# Minibinder variants against acetolactate synthase small subunit

Target, acetolactate synthase small subunit: MGDPGTKELLSLEELEASGQMRTGRKHVLSILVENKPGVLTRIAGLFARRGFNIDTLTVGPTDDEHVSRVTLTVDGALHPIDQVTKQLHKLINVLKIRDLEPADTVTRELALFKVAADGVQRAEVLQLCEIFRGRVVDVTRRSIILEITGTTDKIESFESLLRPFGLVEMMRTGEIAISRGRGET

Starting minibinder: QQEFRMYMNMIAEKDLTREEVIEKAKKFAKDLGFEIVDEKEVQLAKGIFKKNGKDENGYYVEARVKIIQ

The predicted pose of the binder on its target:
């Protein structure tokens, strides 16, 4: 595989900006849906039939108990995504759908990392956490839990660096996205 | 049948056990048309969500799912 000596760490600013510089292969969509049976199945099915691979689907509440916001990331096929989004607009329970442009979008994800860090390795883990501007949210004699927020690339880079130190488990909230400016997403 | 990662951010009124959260997540996913592939792989954490300016307790749940046929 790759030579470890050729792998360079991105700066924290580069990691925090990396999601905005993603290739055109990946799309982040924000979808408001009515909470009806099968609505998301139809959405996911349409993308799959058009050759897109669904990467993640994050569902969260809105102030309206009958409406959910879905953040959907798809790895693109060669076909334009506009055709799929136009078809989705015709679904009865899809209230709004937007393919978010990286330049007009803020994305964030929170991750928790549990590390079996005692003795000497604890100091190194804490230094990595400081470098990534993370937070220590729990400490025991034999474990530490760290919180990192940011782009997917920042979280994945931290995971990669943390693994040699005995990563016990990791939890990610899933990526959420909101458009820049005064308009609603 | 395509499998993918689903994140379910769910409000809960009280503390739940891991098993109770998983059952809630299975019902939530099933109502939306998805089936959790492997309950052992489910990751979860407690969370606090803002709703109408108030803090609500809940859970972040990550699971691999597939579309129910």
């Amino acid at each position: 595989m790759g030579d470890p000596g050729t792998k360079e760490l991105l700066s924290l600013e580069e990691l925090e900006a990396s999601g905005q510089m993603r290739t055109g292969r990946k799309h982040v969509l924000s979808i408001l849906v009515e909470n009806k049976p099968g609505v998301l199945t139809r959405i996911a099915g349409l993308f799959a039939r058009r050759g897109f691979n669904i990467d993640t689907l994050t569902v969260g509440p809105t102030d309206d108990e009958h409406v959910s916001r879905v953040t959907l990331t798809v790895d693109g096929a060669l076909h334009p995504i506009d055709q799929v989004t136009k078809q989705l607009h015709k679904l009865i329970n899809v209230l709004k759908i937007r393919d978010l442009e990286p330049a007009d979008t803020v994305t964030r994800e929170l991750a928790l990392f549990k590390v079996a860090a005692d003795g000497v390795q604890r100091a190194e883990v804490l230094q990595l956490c400081e470098i990534f501007r993370g937070r220590v949210v729990d400490v025991t004699r034999r474990s530490i839990i760290l919180e990192i927020t940011g782009t997917t690339d920042k979280i994945e880079s931290f995971e990669s660096l943390l693994r040699p130190f005995g990563l016990v488990e990791m939890m990610r909230t899933g990526e959420i996205a909101i458009s820049r400016g005064r308009g609603e997403t | 049948q395509q499998e993918f990662r689903m994140y379910m951010n769910m409000i809960a009124e009280k503390d739940l056990t891991r098993e109770e959260v998983i059952e809630k997540a299975k019902k939530f996913a099933k109502d939306l048309g998805f089936e959790i592939v492997d309950e052992k792989e489910v990751q979860l954490a407690k969370g606090i969500f803002k709703k109408n300016g108030k803090d609500e307790n809940g859970y972040y749940v990550e699971a691999r799912v597939k579309i129910i046929q």

All structures and effects on binding were computed rather than measured, and reflect how a structure prediction model judged each interface.

## Binder strands 3 and 4

Trial 1, Gln43Tyr, was expected to reduce affinity. On binder strand 3, Gln43 had only grazed target Glu169, Met170 and Met171. The tyrosine variant could not be placed reliably, and those faint contacts did not explain why.

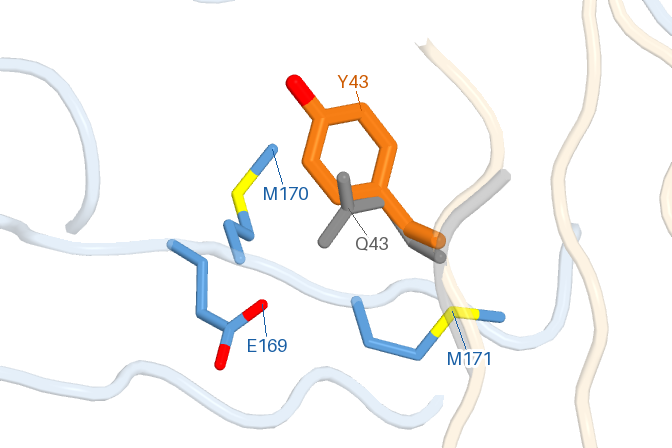
Gln43Tyr near target Glu169, Met170 and Met171, with the old side chain gray, the new one orange and target residues blue. Throughout, dashed lines are the polar contacts of just the one model drawn; only those that persist from model to model count as bonds in the text.

Trial 2, Glu62Phe, ranked far lower than the starting sequence. Glu62, on strand 4, had rested against target Met171. Although phenylalanine often suits methionine, no dependable complex emerged, so the rigid ring may have fitted poorly here.

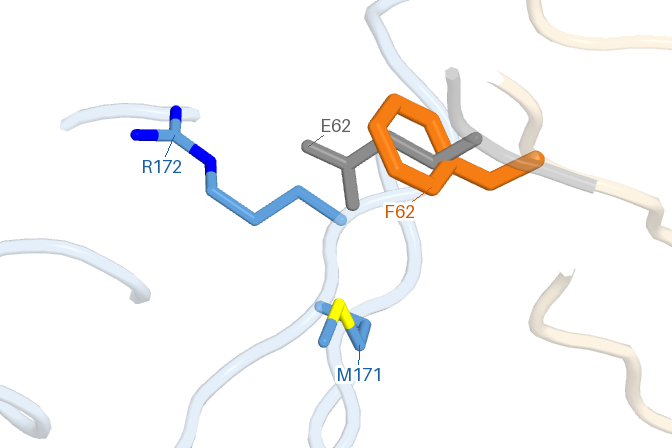
Glu62Phe beside target Met171 and Arg172.

Trial 3, Lys51Arg, was expected to enhance affinity and became the parent sequence. The strand 3 lysine had scarcely reached the target's Thr62–Asp63 loop. Arginine hydrogen-bonded to the Thr62 backbone and lay against Asp63 and Glu65, while binder Asn52 gained a bond to the Asp63 backbone. Arginine's broad, positive tip probably suited this acidic loop.

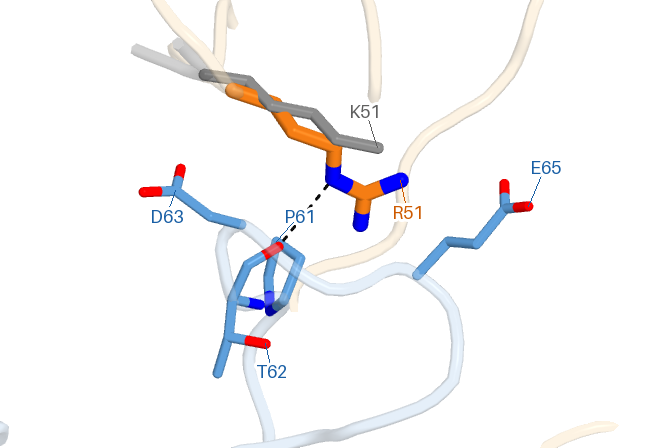
Lys51Arg with target Pro61, Thr62, Asp63 and Glu65.

## The paired strands and their flanks

In trial 4, Arg5Lys + Tyr7Phe + Phe34His, the modelled interaction got weaker. On strand 1, Lys5 and Phe7 preserved the backbone pairing with target Leu57 and Val59, and Phe7 kept the tyrosine's other contacts. On strand 2, Phe34 had covered target Leu40, Ala44 and Leu57, whereas the more polar histidine reached only Leu40. Poorer coverage of this hydrophobic patch was a plausible cause.

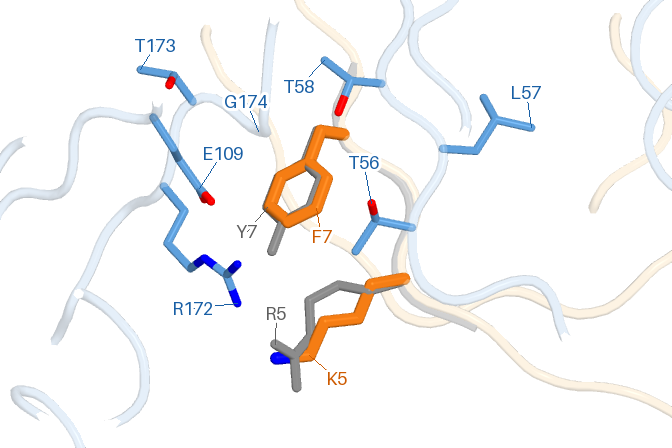
Tyr7Phe and Arg5Lys among target Thr56, Leu57, Thr58 and Arg172.

Trial 5, Arg5Lys alone, left predicted affinity about the same and was not kept. Lysine lost contact with target Thr56 but retained the backbone bond to Leu57 and still put a positive charge near Arg172. This suggested that trial 4's decline involved its other mutations.

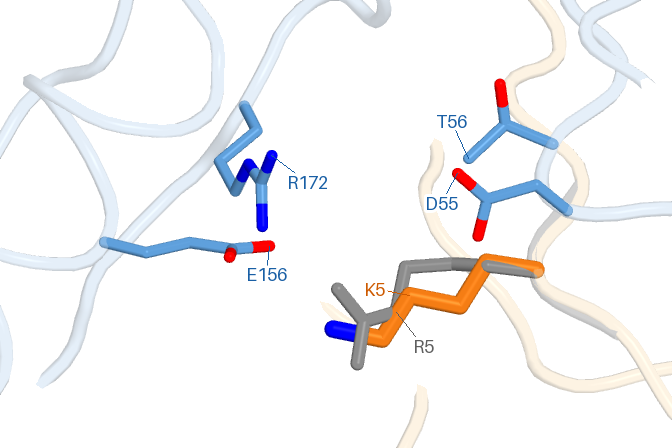
Arg5Lys near target Asp55, Thr56, Glu156 and Arg172.

Trial 6, Leu32Val + Gln43Met + Arg51Tyr, was expected to give a much weaker binder, and no binding mode was clear. In the parent sequence, Leu32 on the binder's helix had touched target Leu40 and bonded through its backbone to Thr41. Shortening it or removing Arg51 from the acidic loop could have mattered, but neither was separated from the change at position 43.

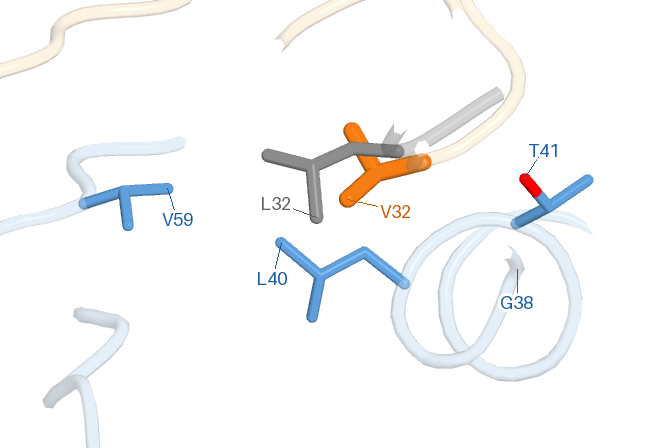
Leu32Val overlaid on the parent's pose, with target Gly38, Leu40, Thr41 and Val59.

Trial 7, Met8Trp + Gln43Leu + Arg51Thr, ranked far lower, with no trustworthy placement. Met8 on strand 1 had only brushed target Val59, and Gln43 was similarly peripheral. Threonine lacks the reach and charge that Arg51 brought to the acidic loop, though the bulky tryptophan or the leucine could also have contributed.

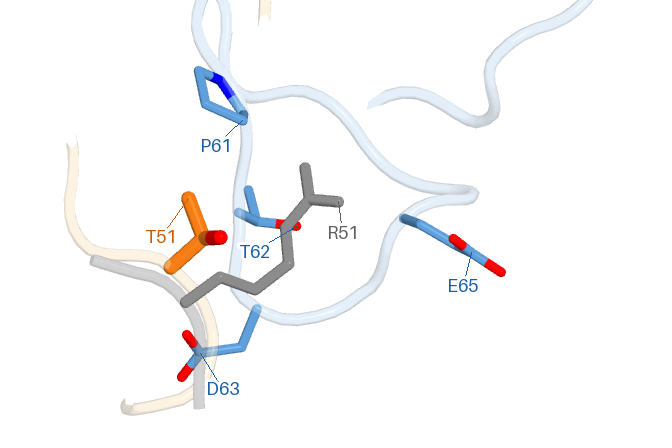
Arg51Thr superimposed on the parent's pose, beside target Thr62, Asp63 and Glu65.

With Asn9Trp + Leu32Phe + Phe34Val in trial 8, the modelled interaction got stronger, and all three entered the parent sequence. Trp9 on strand 1 kept the backbone bond to target Val59, added contacts with Thr58, Gly60, Pro61, Thr173 and Ile176, and hydrogen-bonded to the Thr173 backbone. Phe32 reached beyond target Leu40 to Val39 and Val59, while Val34 largely withdrew from the hydrophobic patch. The new rings may together have outweighed the lost one.

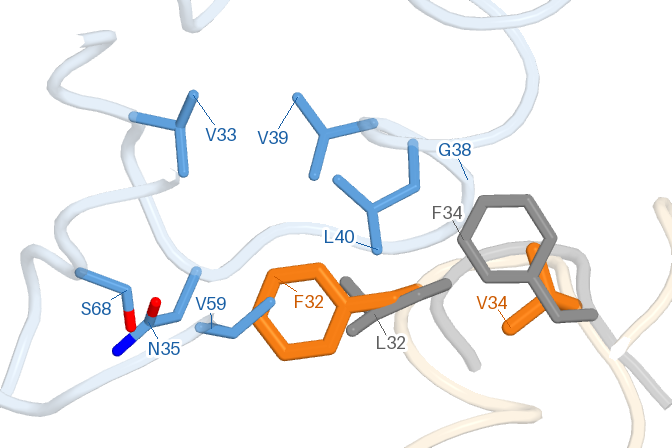
Leu32Phe and Phe34Val with target Gly38, Val39, Leu40 and Val59.

## Across the binder's sheet

Trial 9, Phe4Arg + Ala45Glu + Ile67Gln, was expected to reduce affinity sharply. Phe4 on strand 1 had lain against target Ile54 and Leu57, Ala45 on strand 3 against Met171, and Ile67 on strand 4 against Thr41 and Ala44. The variant's position was uncertain, perhaps because charged or polar groups now faced these mostly nonpolar surfaces.

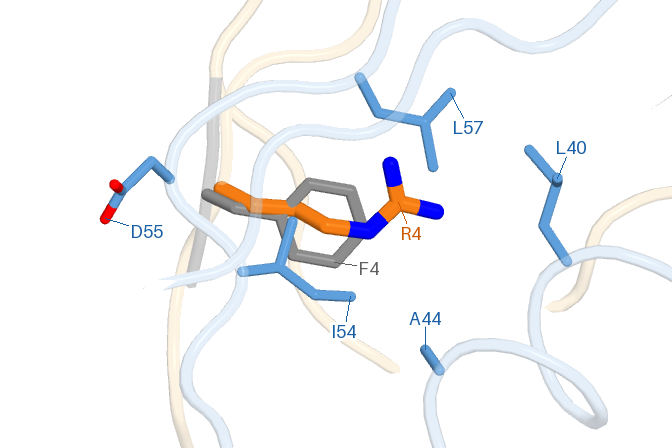
Phe4Arg laid over the parent's pose, near target Ile54, Asp55 and Leu57.

Trial 10, Phe49Tyr + Arg51Lys + Asn52His, ranked far lower and yielded no reliable complex. Phe49 on strand 3 had hardly met target Pro61, but Arg51 and the loop residue Asn52 had hydrogen-bonded to target Thr62 and Asp63. Reversing trial 3 probably accounted for some of the drop.

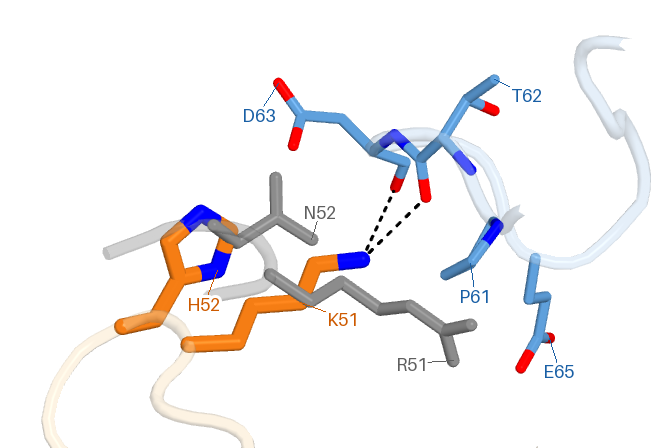
Arg51Lys and Asn52His beside target Pro61, Thr62, Asp63 and Glu65.

Tyr7Arg, in trial 11, was expected to be a far weaker binder. Tyr7 had spanned target Thr56, Thr58, Arg172, Thr173 and Gly174. The variant could not be positioned with confidence, plausibly because it traded a flat ring for a positive charge beside target Arg172.

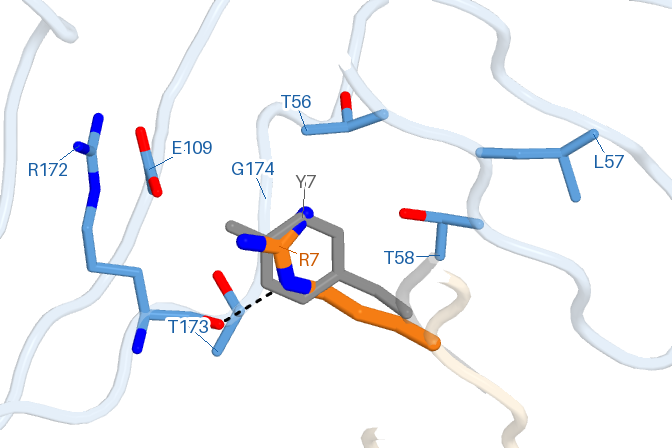
Tyr7Arg among target Thr56, Thr58, Arg172, Thr173 and Gly174.

## The binder's helix and the target's Leu40 region

In trial 12, Phe32Leu + Tyr60Phe + Ile68Ala, the modelled interaction got much weaker. Leu32 kept its backbone bonds and contact with target Leu40, but no longer nestled against Val39 or Val59. Phe60 on strand 4 retained target Thr173 and added Met171, while loop residue 68 lost a faint contact with Thr41. Binder Arg51 also lost its bond to target Thr62. Leucine may have been too small with valine at binder position 34.

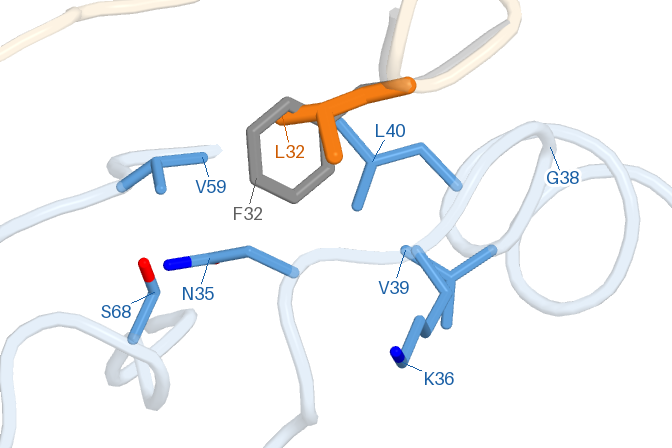
Phe32Leu with target Gly38, Val39, Leu40 and Val59.

Trial 13, Gln2His + Phe32Gln + Gln43Ser, ranked far lower. Gln32 hydrogen-bonded to the backbone of target Lys36, Val39 and Leu40, and Ser43 met Met171. However, the ring's contact with target Val59 disappeared, and His2 on strand 1 lacked glutamine's hydrogen bond to Asn53. Binder Met6, Arg51 and Ile67 also lost interactions, leaving no single identifiable cause.

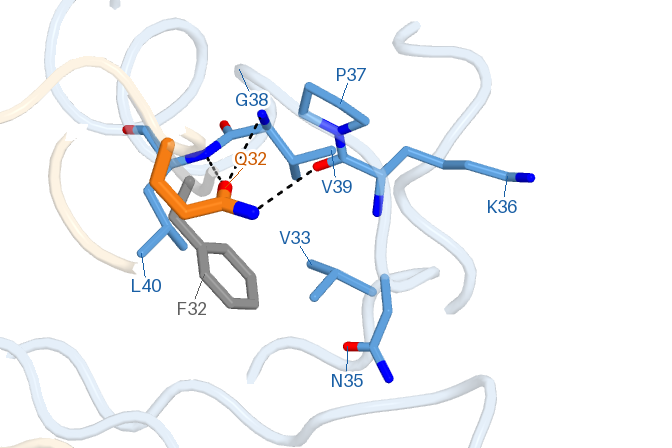
Phe32Gln beside target Lys36, Pro37, Gly38, Val39 and Leu40.

Trial 14, Phe32Val alone, was expected to reduce affinity greatly, and the bound arrangement was unresolved. Short, branched valine probably could not replace the ring against target Val39, Leu40 and Val59, and it is also less suited to a helix.

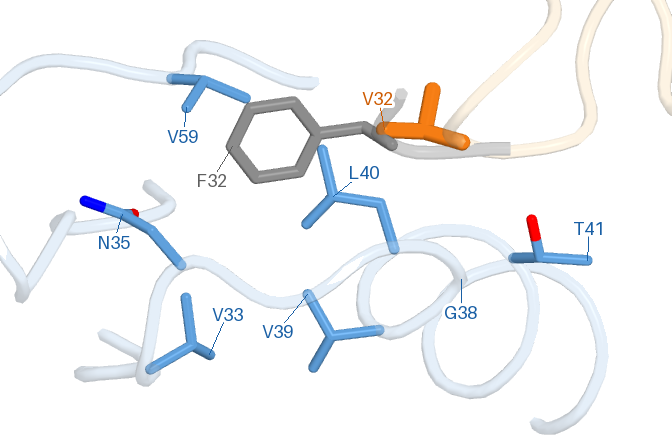
Phe32Val near target Val39, Leu40, Thr41 and Val59.

Trial 15, Phe32Gln + Val34Phe + Gln43Lys, was expected to give a stronger binder and became the parent sequence. Gln32 again bonded to the backbone of target Lys36, Val39 and Leu40, but now Phe34 covered Leu40, Thr41 and Ala44, a surface valine had left mostly untouched. Lys43 stayed peripheral. Binder Phe28 gained contact with target Leu40, and binder Gln2 bonded to the target's Phe52 backbone. The contrast with trial 13 suggested that Gln32 needed a neighbouring ring, although positions 2 and 43 also differed.

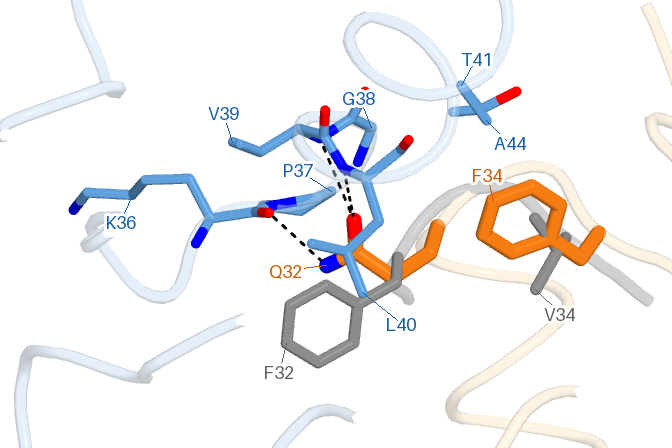
Phe32Gln and Val34Phe with target Lys36, Val39, Leu40, Thr41 and Ala44.

Trial 16, Arg5Asn + Phe28Leu + Ile67Arg, ranked far lower. Asn5 kept the backbone pairing and removed a like charge near target Arg172. However, helix residue 28 went from covering target Leu40 and Val59 to skimming Val59, and Arg67 only grazed Ala44, where isoleucine had sat firmly. Binder Gln2 lost its bond to target Phe52. Reduced hydrophobic contact probably outweighed any relief of repulsion.

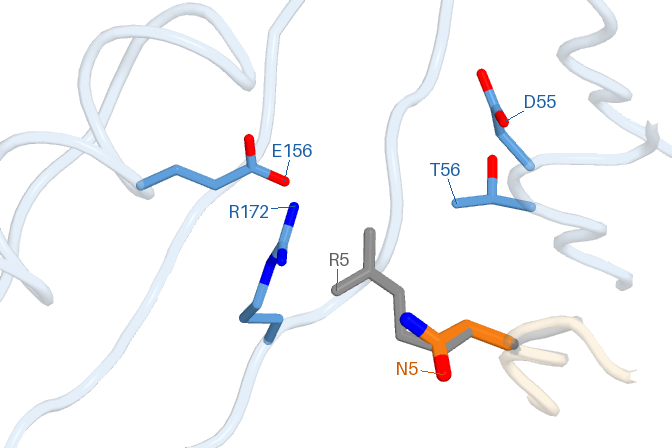
Arg5Asn near target Asp55, Thr56, Glu156 and Arg172.

## The whole interface

The best design came from trial 15. It carried Asn9Trp + Leu32Gln + Gln43Lys + Lys51Arg relative to the start, ranked far higher, and had a confidently predicted interface.

Final sequence: QQEFRMYMWMIAEKDLTREEVIEKAKKFAKDQGFEIVDEKEVKLAKGIFKRNGKDENGYYVEARVKIIQ

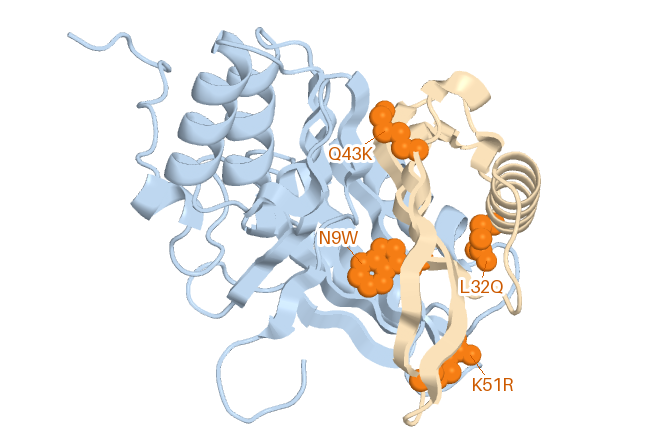
The final complex, with the target pale blue, the binder pale orange and side chains that differ from the start as orange spheres.

The predictions favored a binder strand paired with the backbone of target Leu57 and Val59 and lined with aromatic side chains: Phe4 against Ile54 and Leu57, and Tyr7 and Trp9 between Thr58 and the Thr173 region. Binder position 5 accepted arginine or lysine.

Around target Leu40, they favored Phe28 plus a phenylalanine at binder position 32 or 34. The best arrangement combined Phe34 for hydrophobic cover with Gln32 for hydrogen bonds to the target backbone. At the acidic Asp63–Glu65 loop, they preferred binder Arg51, the only gain isolated by a single mutation, with Asn52 alongside.

The binder residues most clearly to avoid were Arg7, Val32, Tyr43 and Phe62, each disfavored on its own. Less certainly, since the mutations came in groups, the predictions also argued against replacing Arg51 or putting charged or polar side chains in place of Phe4 and Ile67.